# Designing a minibinder against the D11 protein

The target is the D11 protein, with this sequence: MGNETASVFPALVQEVLSGDDLVLLVDLGVDGLHKRVRVRLKDVDAPNAIRQGSDTEAGKLRDRVANLCNHSKVTATVVKKTAHAWVVILNLETSDGQNIDLNEMLKSEGYVYRGLRNE

The starting minibinder has this sequence: MSSKELKEIGFKIAKILIKYLKNGRKLSKEEKKELKSLVKEFRKAADKDDIDWLVDEINKEVKISLEQGSELYDFFKDYKGSNPFDELIN

All structures and changes in binding are computational predictions, not laboratory measurements.

## Candidate 1

What happens when the starting binder receives A45→G/D47→S/L66→E?

Result: The candidate ranks better and becomes the incumbent. On binder helix 4, L66 rests against target H84, whereas E66 forms a salt bridge with target K35. G45, ending helix 2, and S47, in the following loop, give up hydrogen bonds to target R117 and Y113, respectively, for glancing contacts. The new charge pair may contribute, but the replacements are not tested separately.

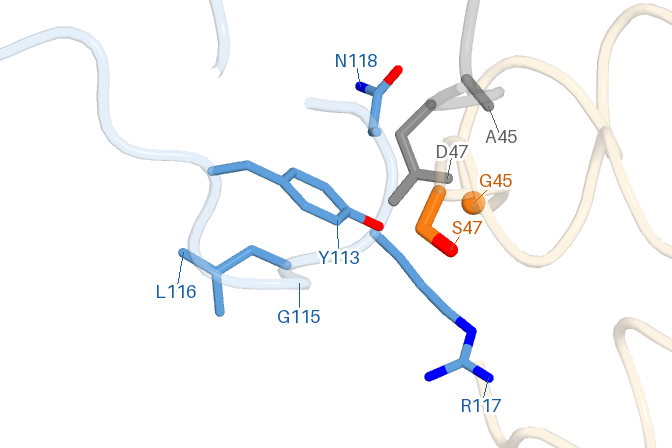
Binder D47→S and A45→G near target Y113, L116 and R117, with old side chains gray, new ones orange and target residues blue. The close-ups each come from a single predicted structure, whose polar contacts are dashed; the text follows the consensus of the predictions, so the two can differ.

## Candidate 2

How does K60→E, a charge reversal on binder helix 3, fare?

Result: It ranks far worse than the incumbent and is dropped. K60 has no lasting contact with the target, yet with glutamate here the binder cannot be placed reliably. The contacts do not explain this.

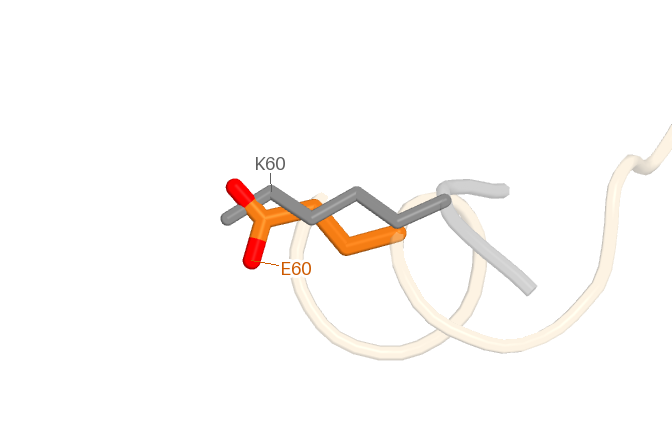
Binder K60→E, with no target residue near enough to draw.

## Candidate 3

What follows from K48→R/D52→L/V55→I, all on binder helix 3?

Result: The calculation strongly disfavors this set, so the incumbent stays. Binder K48 pairs with target D20 and D45, binder D52 pairs with target R40, and binder V55 only grazes target A83 and H84. The candidate has no dependable binding mode. Leucine cannot form a salt bridge, and arginine may fit the lysine's site poorly, but blame cannot be apportioned.

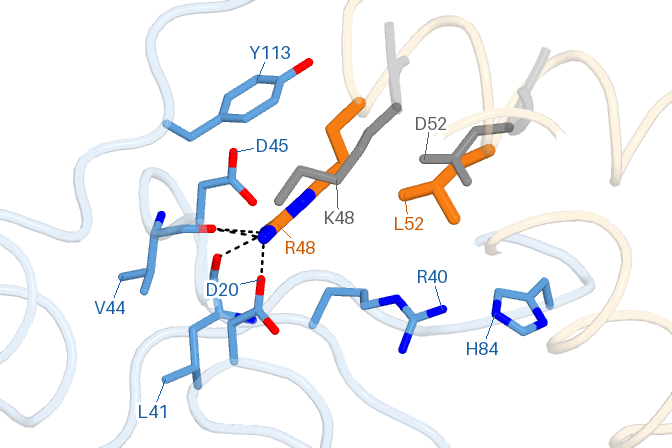
Binder K48→R and D52→L among target D20, R40, D45, H84 and Y113.

## Candidate 4

What does N83→G do in the loop after binder helix 4?

Result: It is favored by the calculation and gives the new incumbent. Neither residue engages the target steadily. Elsewhere, binder G45 gains a backbone hydrogen bond to target Y113 and binder S47 settles against that tyrosine, while binder K48 leaves it. Glycine's flexibility may permit a small adjustment, though the link is indirect.

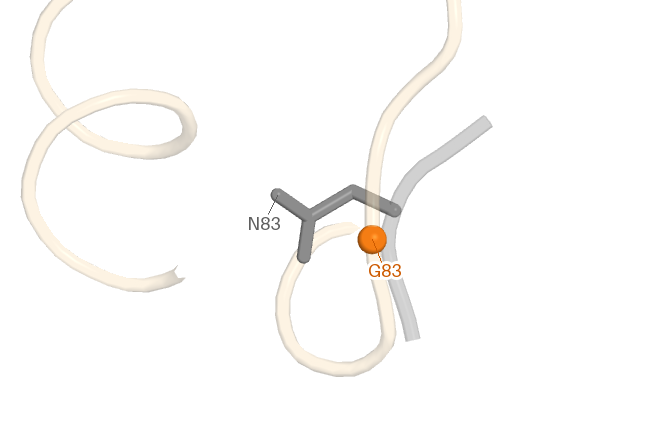
Binder N83→G, with no target residue within drawing range.

## Candidate 5

Where does D52→P/G69→A/D74→E, on binder helices 3 and 4, rank?

Result: It is far inferior by the score and is discarded. In the incumbent, D52 and D74 form salt bridges with target R40 and R38, and G69 skims target H84. After the replacements, the placement is uncertain. Proline removes a charge and can distort a helix, while the longer glutamate may be misaligned; either could contribute.

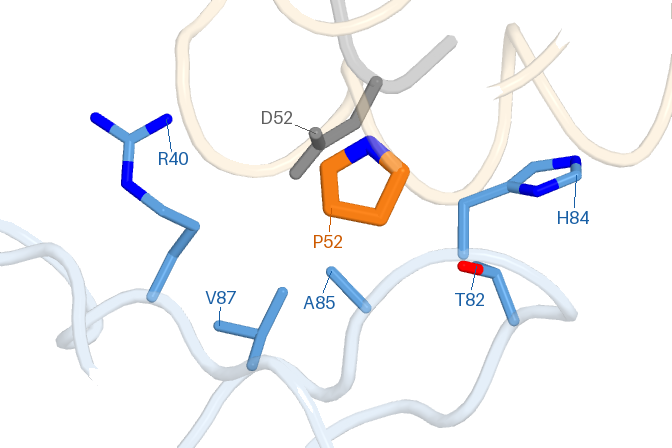
Binder D52→P beside target R40, T82 and H84.

## Candidate 6

What is the effect of F11→L on binder helix 1?

Result: The candidate ranks much worse, leaving the incumbent in place. Neither side chain keeps contact with the target, so the interface offers no direct explanation. A smaller hydrophobic residue might alter the binder's own packing in this sequence context.

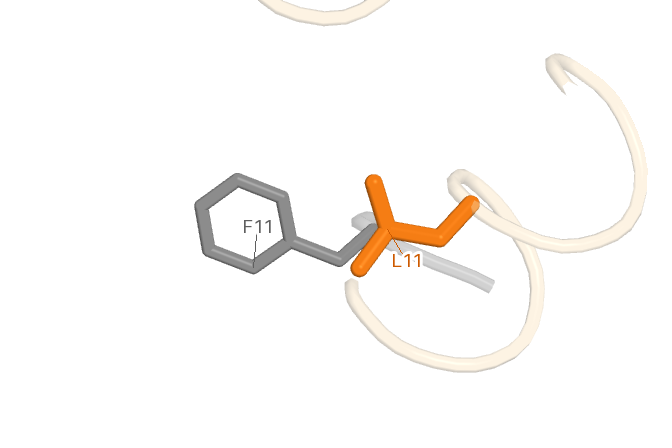
Binder F11→L, with no target residue close enough to show.

## Candidate 7

How does the binder respond to E66→I/S70→V/Y79→H, on helix 4 and the following loop?

Result: The set is heavily disfavored and is not kept. Nonpolar I66 and V70 lose the salt bridge to target K35 and the hydrogen bond to target R38. Binder H79 lies against target P47, N48 and R51, without tyrosine's contact with target I50, and the whole binder shifts. This basic patch plausibly prefers polar partners, though no replacement is isolated.

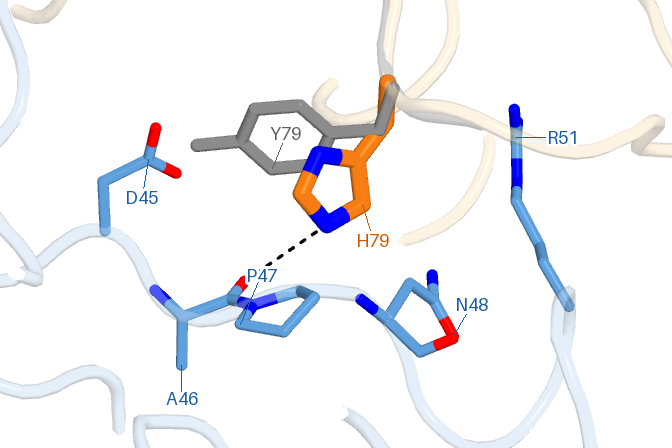
Binder Y79→H near target P47, N48 and R51, with the old binder laid onto the new pose.

## Candidate 8

What comes of G45→A/K63→P/Y79→P, at the end of binder helix 2 and in two loops?

Result: It ranks far worse, and the incumbent stands. Beforehand, binder G45 hydrogen-bonds through its backbone to target Y113, binder Y79 leans on target N48 and I50, and binder K63 has no regular target partner. Afterward, no trustworthy arrangement emerges. Losing the aromatic ring or constraining the loops could be responsible.

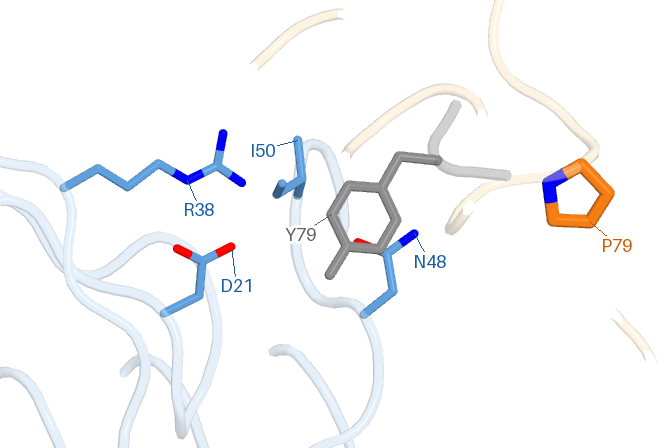
Binder Y79→P near target D21, N48 and I50, with the variant laid onto the earlier design's pose.

## Candidate 9

What does K63→P do alone, in the loop between binder helices 3 and 4?

Result: By the score it is greatly inferior, and the incumbent remains. Neither lysine nor proline holds a target contact. Proline's restricted backbone may change how the helices meet in this design, but the contacts give no answer.

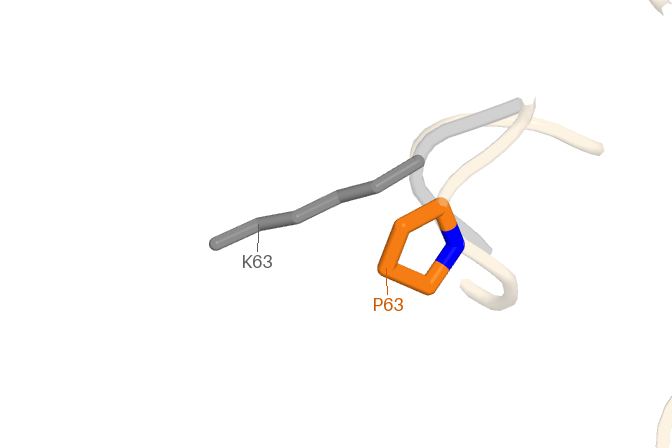
Binder K63→P, with no target residue near enough to appear.

## Candidate 10

How does D52→S/N59→E/S70→T, on binder helices 3 and 4, compare?

Result: It ranks much worse and is set aside. The incumbent uses D52 to pair with target R40, N59 to touch target A83, and S70 to hydrogen-bond with target R38. The candidate finds no reliable position. Every set replacing D52 fares badly, suggesting that its charge matters, although other replacements always accompany it.

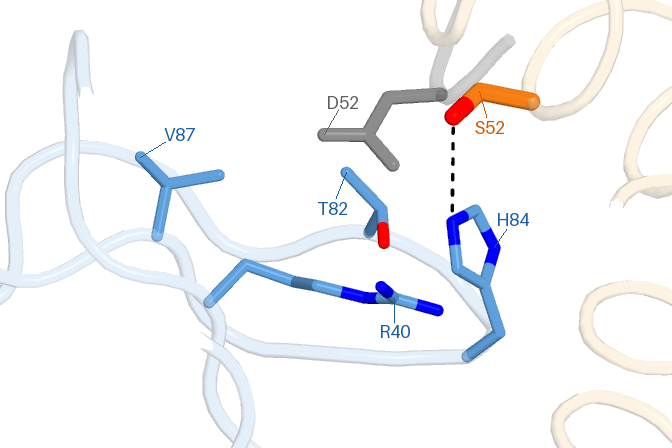
Binder D52→S next to target R40, T82, H84 and V87.

## Candidate 11

What happens with D50→F on binder helix 3?

Result: The ranking is about unchanged, so the incumbent keeps D50. Aspartate's salt bridge with target R117 gives way to phenylalanine lying against target L116, and contacts around target Y113 rearrange. Hydrophobic contact may offset the lost charge pair, or that pair may contribute little.

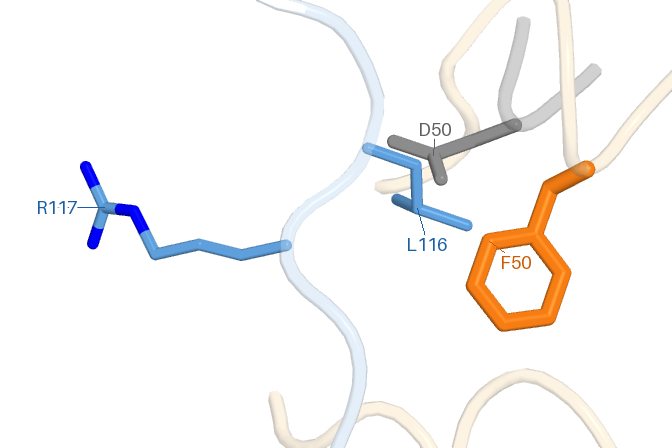
Binder D50→F beside target L116 and R117.

## Candidate 12

How is F11→L/G69→A/F76→I, on binder helices 1 and 4, rated?

Result: The calculation sharply disfavors it, and the incumbent is retained. Binder positions 11 and 76 lack steady target contacts before and after, while A69 presses against target A83 and H84, where glycine only brushes H84. The binder shifts, losing contacts including that of its Y79 with target N48. The added methyl may crowd the interface, but F11→L alone already ranks far worse.

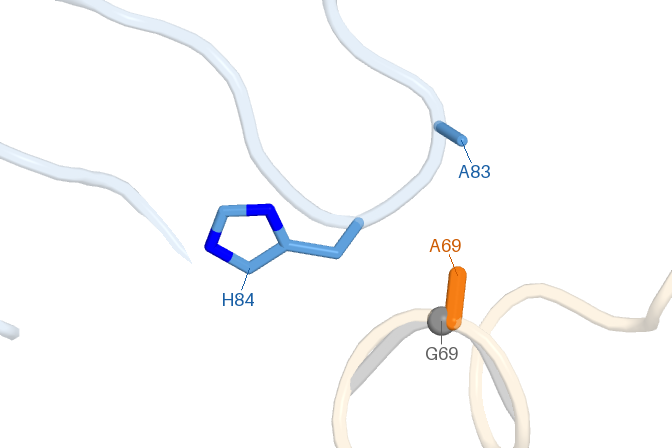
Binder G69→A beside target A83 and H84.

## Candidate 13

What follows from lengthening an acid on binder helix 3 with D49→E?

Result: The candidate is far inferior by the score and is rejected. D49 forms a salt bridge with target R40, despite lying near the like charge of target D43. E49 keeps no stable contact, and binder K48 also loses its bridge to target D45. Charge is conserved, so side-chain length appears to matter here.

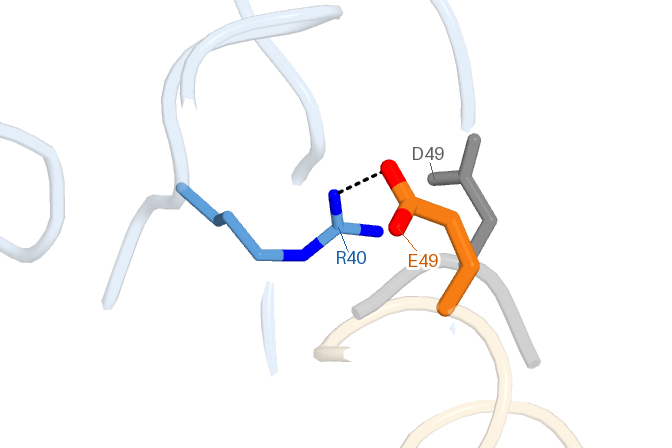
Binder D49→E with target R40.

## Candidate 14

Where does S3→E/G45→A/Y79→P, on binder helices 1 and 2 and the loop after helix 4, stand?

Result: It ranks far worse and is not adopted. Binder S3 only skirts target R117 and N118, whereas binder G45 engages target Y113 and binder Y79 meets target N48 and I50. The candidate's docking is uncertain. G45→A and Y79→P also occur in candidate 8, which casts suspicion on them without separating their effects.

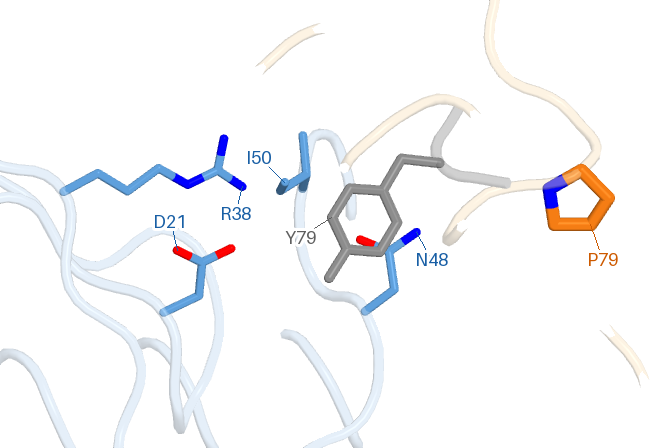
Binder Y79→P near target D21, R38, N48 and I50, with the variant superimposed on the earlier design's pose.

## Candidate 15

What does D50→G/E66→Q/G69→S, on binder helices 3 and 4, bring?

Result: It is strongly disfavored, and the incumbent carries on. The replacements remove the acids paired with target R117 and K35 and enlarge the residue beside target H84, leaving no convincing binding mode. Since D50→F is tolerated, losing that charge seems an insufficient explanation. Glycine may loosen helix 3, or the helix 4 changes may matter.

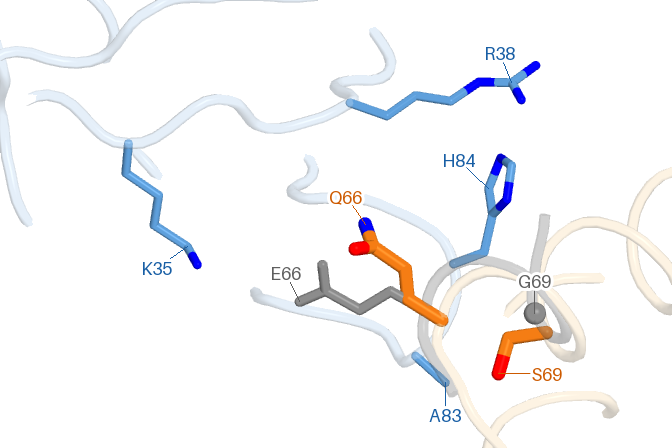
Binder E66→Q and G69→S near target K35, R38, A83 and H84.

## Candidate 16

How does F11→L/K63→P/K77→L, on binder helix 1, a loop and helix 4, fare?

Result: It ranks far better and becomes the incumbent. None of the old side chains contacts the target steadily, and of the new ones only L77 reaches it, grazing target R117. Binder L6 and D50 lose their contacts with that arginine. F11→L and K63→P each rank far worse alone, which points to K77→L or to the combination. Removing a positive charge near target R117 might help, but the contacts do not explain so large a gain.

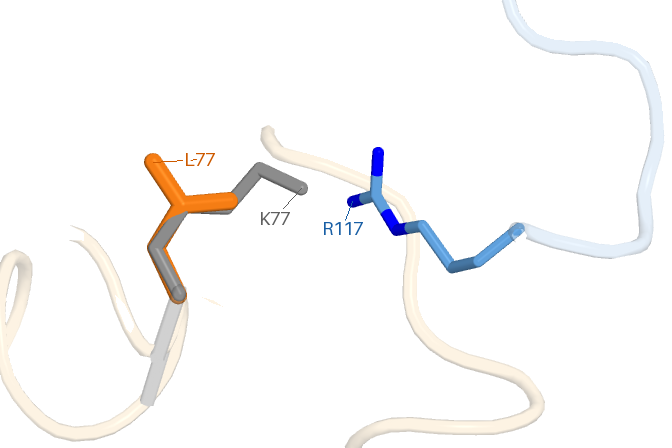
Binder K77→L beside target R117.

## The final design

Candidate 16 is the best overall and ranks far better than the start, with a confidently predicted interface. It carries F11→L/A45→G/D47→S/K63→P/L66→E/K77→L/N83→G.

Its sequence is: MSSKELKEIGLKIAKILIKYLKNGRKLSKEEKKELKSLVKEFRKGASKDDIDWLVDEINKEVPISEEQGSELYDFFLDYKGSGPFDELIN

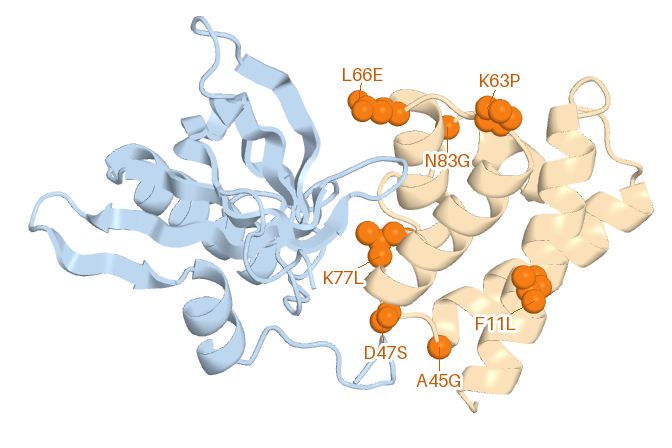
The whole final complex, with the target pale blue, the binder pale orange and side chains that differ from the start as orange spheres.

## What this target wants from a binder

The predictions favor complementary charges along binder helices 3 and 4. A lysine at 48 meets target D20 and D45, short acids at 49 and 52 meet target R40, and acids at 66 and 74 meet target K35 and R38. A small hydroxyl side chain at 70 also engages target R38. Among these binder positions, only 49 is tested alone, and it prefers aspartate to glutamate.

Around these charges, the favored design places small residues at binder 45 and 47 against target Y113, and an aromatic ring at 73 against target H84. Binder Y79 offers both a surface for target N48 and I50 and hydrogen bonds to target S18 and D21. Binder position 50 accepts either aspartate or phenylalanine.

The calculations discourage K60→E and the sets that remove binder D52, E66 or Y79. They also favor judging positions outside the interface in context: glycine at binder 83 helps without steady contact, and replacements disfavored alone can belong to the best-ranked combination.